A surface that mixes greasy side chains with charged groups and exposed backbone poses a double problem: a binder must cover the first without leaving the others short of hydrogen-bond partners. The target here, a lasso peptide biosynthesis B2 protein from Aquirufa (possibly one domain of it), offered such a surface to a 66-residue minibinder.

Target sequence: MLRIVSLFFRLSFRNQGIVLGTVFLSFYCYFLFKIRPTWIRFGRIQHDKLESKNIDWELVNDIRESIRLVSKRFPFHLVCRHEAYVAKIWLNYYNIPYTIYIGFKYGDDNSIKGHAWTEVQERQITGFCDPKEYVIQTTYS

Starting binder: SDKEFLLEYINSGNFNLDPEFLEEILERLKKVPGAGEAAKRMEKAIKEKDYIRAASILSRAVRNWQ

Folding the sequences together gives this model.
């Protein structure tokens, strides 16, 4: 408990805000997916590459790490779709182009397994996976 | 409308591959003007039990409506 509080205060002022915001957004997304799933919008369905921009990679990394930190300690189980949606909200807020992928594969029991991950300029920031394992069905940005 | 329902479903990212649900989706797709070719291909994929391909056909068709 006290170690988590101490680590929080060692973060920059901006990163402290991102971590607190991610806690709030994680609760929001968890209950949104549970109670109002028809309100979910990952983005526009697209096939084309996003326009290249100068990316604040320190900010992107802060967002990525805030999601990892919060997901690890969250009182409810957060899945890849929750993490992708939280990332989308932050990246849109900071006007950073993103791509969310939804892909499927067959599991060992012949069941269909779905996965969602988020990229910024081809760098994964949530839902870390080997994309070659999946058939990509839908992309969003 | 059927077009709006399908667009909303795909935009939500709650892609459901259960065969009964995919049959409902197919029936809605058949009613969308200009979607007949996509519906035909989706129907064939469902009959072949290739549900991942069926979903991909739907997603590609909906992409063109934006």
């Amino acid at each position: 408990m006290l170690r988590i509080v101490s680590l929080f205060f060692r973060l920059s002022f901006r990163n402290q805000g991102i971590v607190l915001g991610t806690v709030f957004l994680s609760f929001y997304c968890y209950f949104l997916f549970k109670i109002r799933p028809t309100w979910i919008r990952f983005g526009r369905i697209q096939h084309d590459k996003l326009e290249s921009k100068n990316i604040d990679w320190e900010l992107v990394n802060d967002i990525r790490e805030s999601i990892r930190l919060v997901s690890k300690r969250f009182p409810f189980h957060l899945v890849c779709r929750h993490e992708a949606y939280v990332a989308k909200i932050w990246l849109n807020y900071y006007n950073i182009p993103y791509t969310i992928y939804i892909g499927f594969k067959y599991g060992d029991d012949n069941s269909i397994k779905g996965h969602a991950w988020t990229e910024v300029q081809e760098r994964q920031i949530t839902g870390f996976c080997d994309p070659k394992e999946y058939v990509i069905q839908t992309t969003y940005s | 409308s059927d077009k709006e329902f399908l667009l909303e479903y795909i935009n939500s990212g709650n892609f459901n591959l259960d065969p009964e649900f995919l049959e409902e989706i197919l029936e809605r797709l058949k009613k969308v003007p200009g979607a007949g070719e996509a519906a035909k291909r989706m129907e064939k994929a469902i009959k072949e039990k290739d549900y991942i391909r069926a979903a991909s056909i739907l997603s590609r068709a909906v992409r063109n409506w934006q």

All structures and mutation effects were inferred from computational predictions, not measured. Each trial mutated the baseline, meaning the best design up to that point. Mutated positions always belong to the binder, and the residues they touched to the target.

Trial 1 changed I to A at position 52 and S to R at position 56, both in helix 4. The starting binder could not be reliably placed on the target, so their contacts were unknown. Predicted binding was likely equal to that of the baseline, which was retained. The variant could not be placed either, so the tie revealed little about these positions.

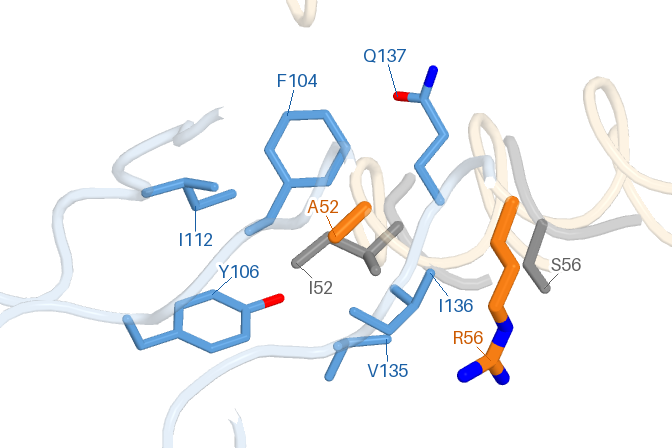
I to A at position 52 and S to R at position 56, with old side chains gray, new ones orange, and target residues including F104, Y106 and Q137 blue. The close-ups each come from a single predicted structure, whose polar contacts are dashed; the description keeps to bonds found in a majority of the models.

Trial 2 changed N to G at position 11 in helix 1 and A to S at position 55 in helix 4, again without known contacts. The pair was a predicted improvement for binding and became the baseline. The binder now had a defined position: its S55 hydrogen-bonded to target Q137, while its G11 grazed I40, R41, F42, I45 and Y140. The new hydroxyl may have supplied an anchor, although neither mutation was tested alone.

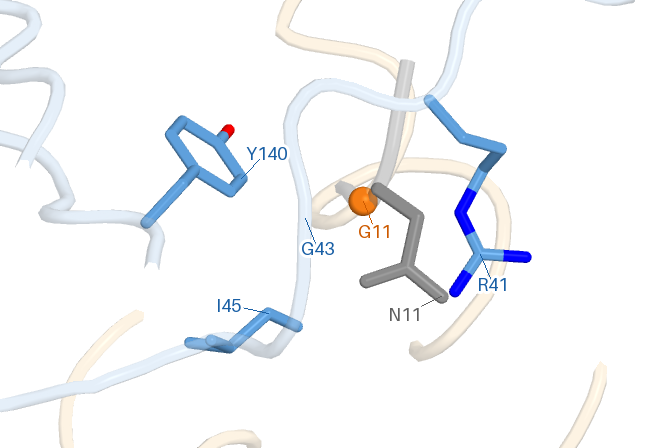
N to G at position 11, near target R41, I45 and Y140.

Trial 3 changed I to K at position 10 in helix 1 and R to W at position 63 in helix 4. I10 had rested on target I45 and made a backbone hydrogen bond to Y140; R63 had lain along I45, Q46 and H47, hydrogen-bonding to the histidine. For modelled binding, the pair was harmful and was dropped. No reliable placement remained, perhaps because lysine put charge against a nonpolar partner or tryptophan could not reproduce arginine's flexible reach.

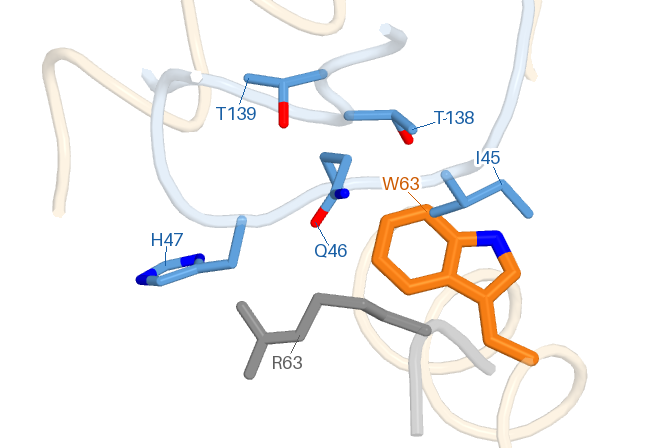
R to W at position 63, overlaid on the baseline pose near target I45, Q46 and H47.

Trial 4 changed G to L at position 11 and L to I at position 58 in helix 4. G11 had only skimmed the target, and L58 had no consistent contact. The mutations greatly strengthened predicted binding and were carried forward. L11 settled against target R41 and I45, its backbone hydrogen-bonding to that of F42, although binder F15 left target T138. Leucine plausibly filled space that glycine left empty, but I58, still without a steady partner, may have contributed indirectly.

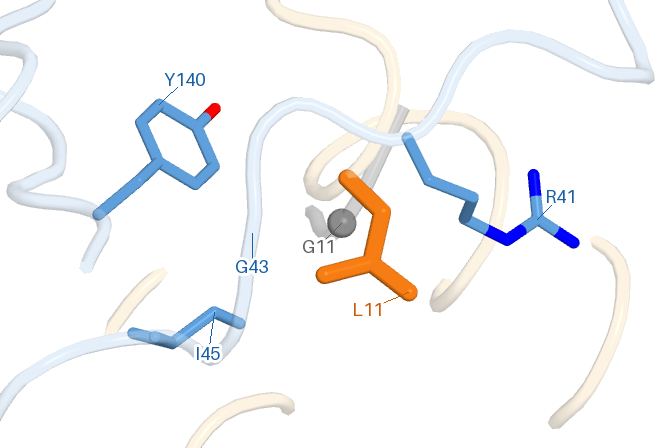
G to L at position 11, beside target R41, G43 and I45.

Trial 5 changed F to V at loop position 15 and S to L at position 59 in helix 4. F15 had nestled among target C80, R81, I102, F104, G114 and H115; S59 had hydrogen-bonded to T138 and the backbone of Q137. The computed interface was likely far worse than that of the baseline, which stood. The binding arrangement became uncertain. Valine may have been too short for the pocket, and leucine lacked serine's hydroxyl.

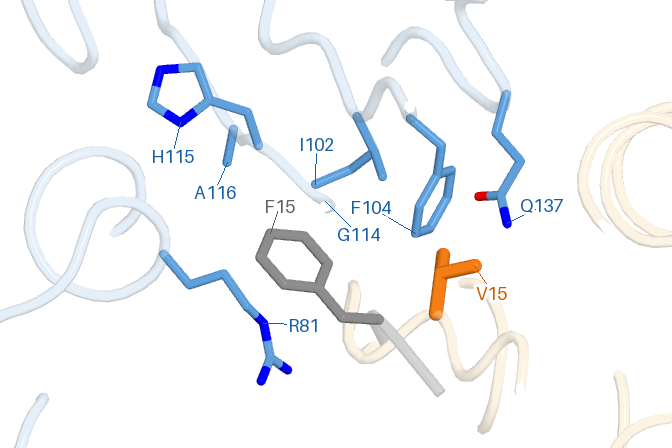
F to V at position 15, overlaid on the baseline pose among target R81, I102, F104 and H115.

Trial 6 changed L to E at position 7 in helix 1 and K to R at loop position 49. L7 had no steady target partner, and K49 had brushed Y106. The pair was a large predicted setback and was discarded. Contacts at both positions stayed similar, but binder S59 and Q66 lost hydrogen bonds, while binder E8 gained a salt bridge to target R41. The local contacts did not explain this; a charge at position 7 may have disturbed the binder's own packing.

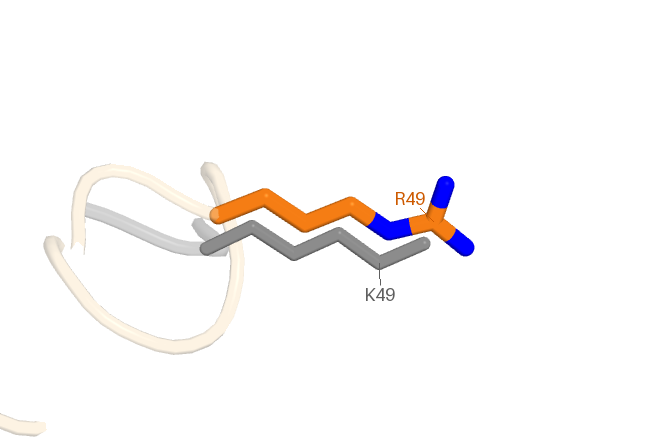
K to R at position 49, with no target residue near enough to draw.

Trial 7 changed V to F at position 62 in helix 4 and Q to L at position 66, the C-terminus. V62 had grazed target I45, while Q66 had leaned on R44 and I45 and hydrogen-bonded to the I45 backbone. For predicted binding, the mutations were very harmful and were not kept. The binder lacked a dependable placement, possibly through crowding by phenylalanine or loss of the glutamine amide.

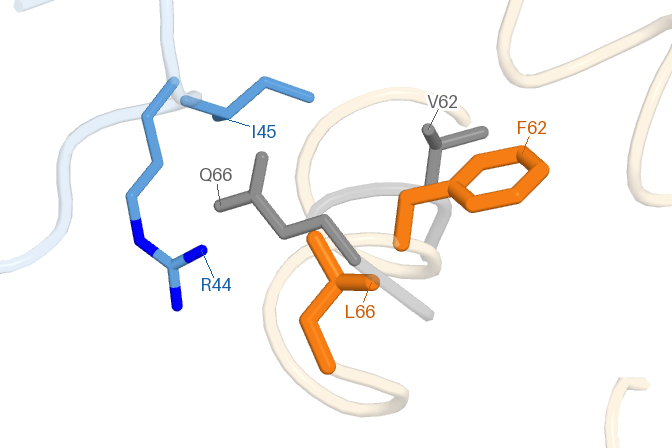
Q to L at position 66 and V to F at position 62, overlaid on the baseline pose near target R44 and I45.

Trial 8 changed L to D at position 11 and R to S at position 63. L11 had engaged target R41, F42 and I45, and R63 had engaged I45 and H47. The pair sharply weakened modelled binding and was dropped. D11 barely reached the target, S63 made only a backbone hydrogen bond to H47, and binder Q66 lost its hold on I45. Nearby R41 made no salt bridge with the aspartate, suggesting that covering this loop mattered more than matching its charge.

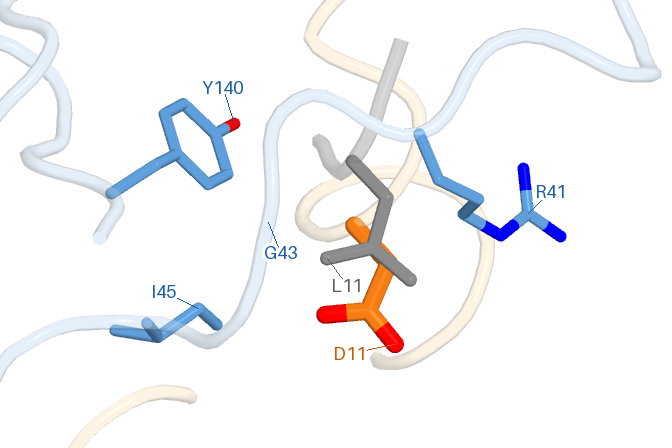
L to D at position 11, near target R41, I45 and Y140.

Trial 9 changed E to Q at position 8 in helix 1 and F to Y at position 15. E8 had rested on target T38, and F15 had occupied its pocket. Predicted binding was likely far below that of the baseline, which remained. Q8 only brushed T38 and R41; Y15 kept I102, F104 and G114 but lost C80, R81 and H115. The pocket may have had little room for an added hydroxyl.

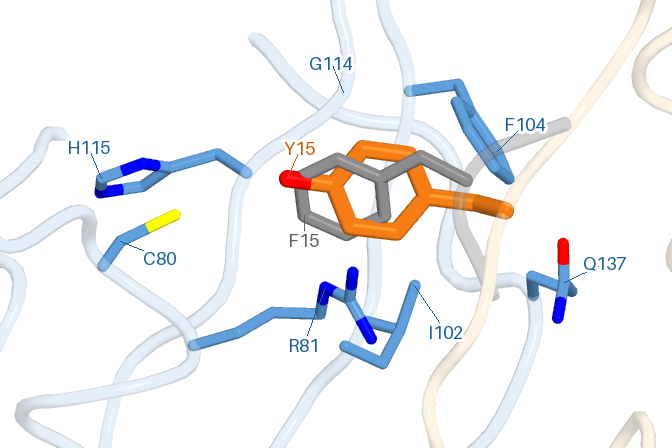
F to Y at position 15, among target C80, R81, I102 and F104.

Trial 10 changed D to E at loop position 18 and S to V at position 56. D18 had no stable contact, and S56 had lightly touched target I136 and Q137. In this binder, the pair was a predicted improvement and became the baseline. V56 pressed against Q137, while E18 found no regular partner. Valine's compact nonpolar surface offered a plausible explanation, though its effect was not isolated.

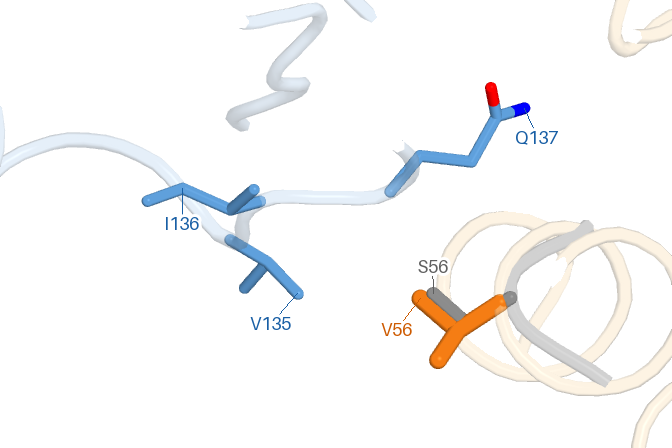
S to V at position 56, beside target V135, I136 and Q137.

Trial 11 changed V to Y at position 56 and R to I at position 63. V56 had contacted target Q137, and R63 had contacted I45 and H47. For computed binding, the pair was very harmful and was discarded. Y56 reached V135 and made a backbone hydrogen bond to Q137; I63 met I45 and T138 but lost H47. Despite some gains elsewhere, binder L11 and S12 lost backbone hydrogen bonds to target F42 and R81, suggesting that the binder had shifted.

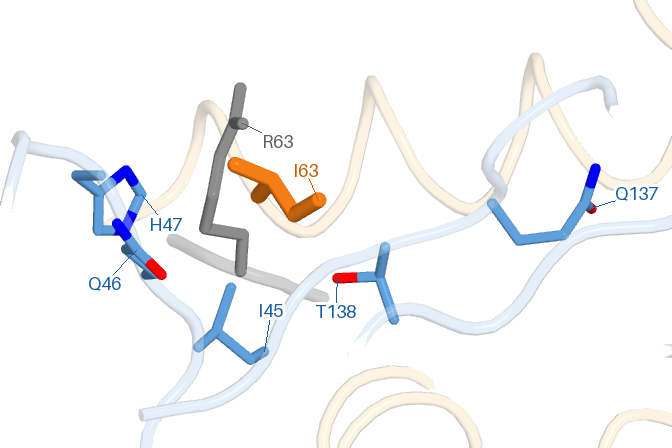
R to I at position 63, near target I45, H47 and T138.

Trial 12 changed E to Y at position 8 and I to L at position 10. In this baseline, E8 had grazed target T38 and R41, and I10 had fitted against I45 and T138. The mutations greatly weakened predicted binding and were dropped. Y8 lay against R41, L10 kept only its backbone hydrogen bond to Y140, and binder S12 lost its bond to target R81. Since leucine and isoleucine are isomers, branching may have mattered here as well as greasiness.

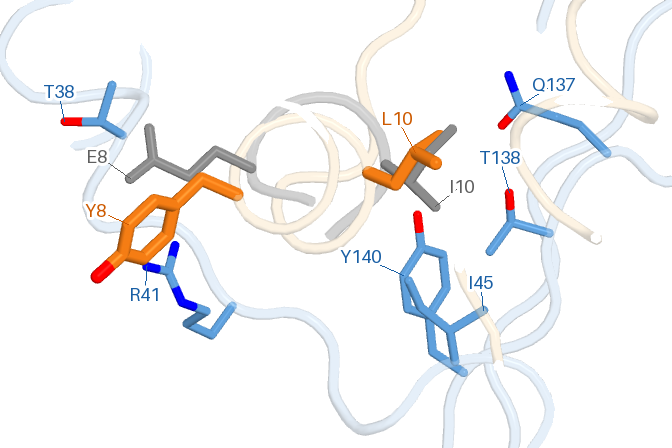
I to L at position 10 and E to Y at position 8, near target R41, I45 and T138.

Trial 13 changed L to H at position 11 and L to N at loop position 17. L11 had covered target R41 and I45, and L17 had covered F104 and I112. The modelled interface was likely far worse than that of the baseline, which stood. H11 retained its packing and hydrogen-bonded to R41 but lost the backbone pairing with F42; N17 kept only I112. Binder I10 and S12 also lost contacts. Polar side chains probably replaced the leucines poorly.

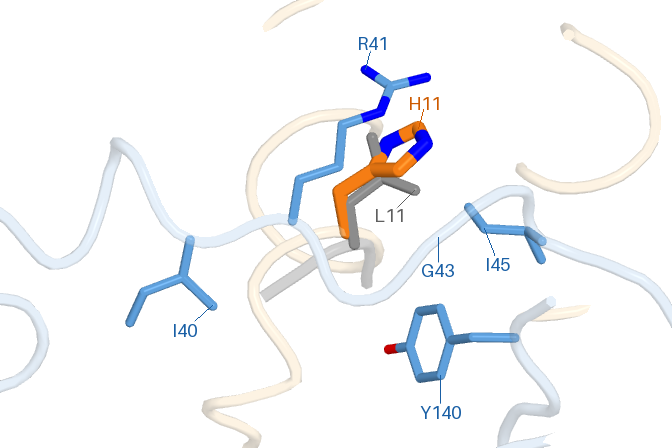
L to H at position 11, beside target I40, R41 and I45.

Trial 14 changed L to G at position 17 and I to K at position 52. Both old residues had touched target F104 and I112, and I52 also K105, Y106 and V135. The pair was a major setback for expected binding and was not kept. The binder could no longer be placed reliably, plausibly because a shared hydrophobic patch lost one partner and received a charge from the other.

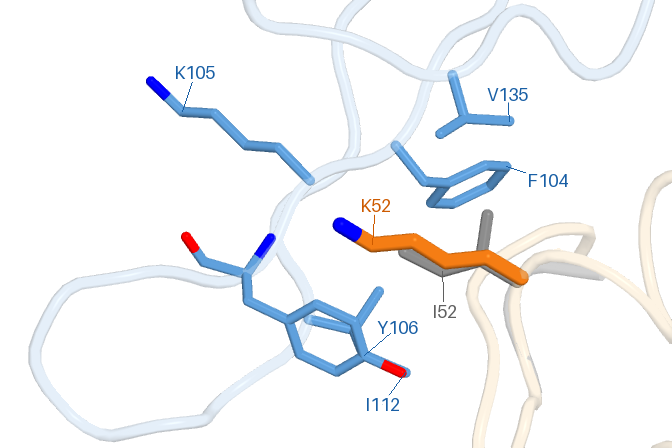
I to K at position 52, overlaid on the baseline pose near target F104, Y106 and I112.

Trial 15 changed S to I at position 55 and Q to R at position 66. S55 had hydrogen-bonded to target Q137, and Q66 to the I45 backbone. For predicted binding, the mutations were very harmful and were dropped. No trustworthy arrangement emerged. Isoleucine may have crowded Q137 while removing its hydroxyl partner, and arginine may have fitted the loop less well than glutamine.

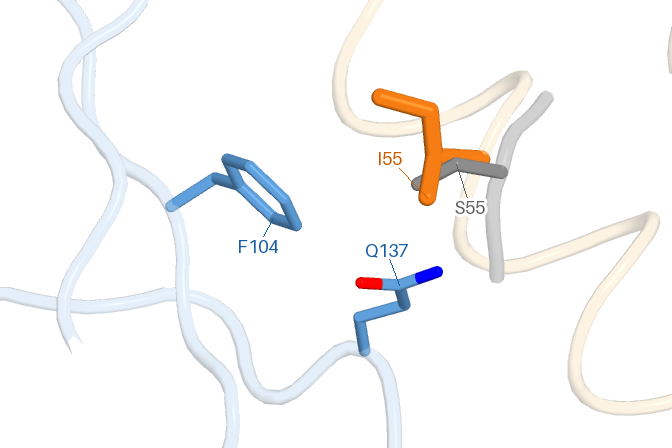
S to I at position 55, near target F104 and Q137.

Trial 16 changed N to Y at loop position 14 and F to L at position 15. N14 had brushed target R81 and F104, beside the pocket holding binder F15. The pair left predicted binding essentially unchanged, so the baseline stayed. Y14 remained peripheral, while L15 lost C80 and F104 but held R81, I102, G114 and H115. An aromatic ring at position 15 therefore seemed dispensable, at least alongside Y14.

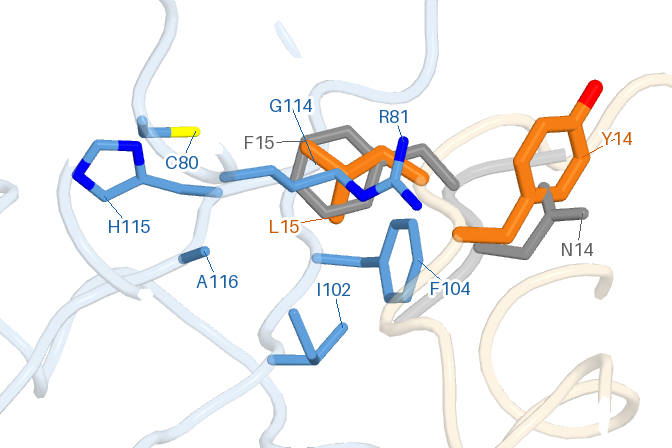
F to L at position 15 and N to Y at position 14, near target R81, I102, F104 and H115.

The best design came from trial 10 and was predicted to bind far better than the start. It carried N to L at position 11, D to E at position 18, A to S at position 55, S to V at position 56 and L to I at position 58.

Final binder: SDKEFLLEYILSGNFNLEPEFLEEILERLKKVPGAGEAAKRMEKAIKEKDYIRASVIISRAVRNWQ

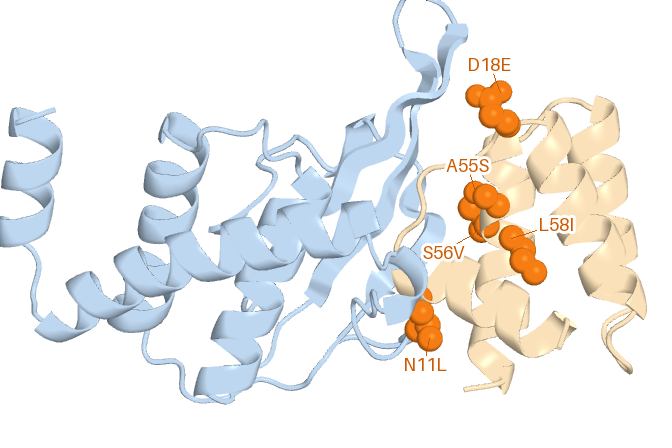
The whole final complex, with the target pale blue, the binder pale orange and side chains differing from the start as orange spheres.

Because mutations came in pairs, preferences at single positions remained inferences. The predictions favored well-shaped nonpolar side chains in three places: binder I10 and L11 against target I45, with L11 pairing with the F42 backbone; phenylalanine or leucine at position 15, in the pocket lined by target I102 and H115; and binder L17 and I52 over target F104 and I112. Along target Q137 and T138, they favored small residues, with serines at positions 55 and 59 and valine at 56. Long polar side chains, binder R63 and Q66, suited the target loop from R44 to H47. The predictions argued against charged or polar groups at the hydrophobic anchors, valine or tyrosine in the pocket, and bulky nonpolar replacements for the binder's hydrogen-bonding side chains.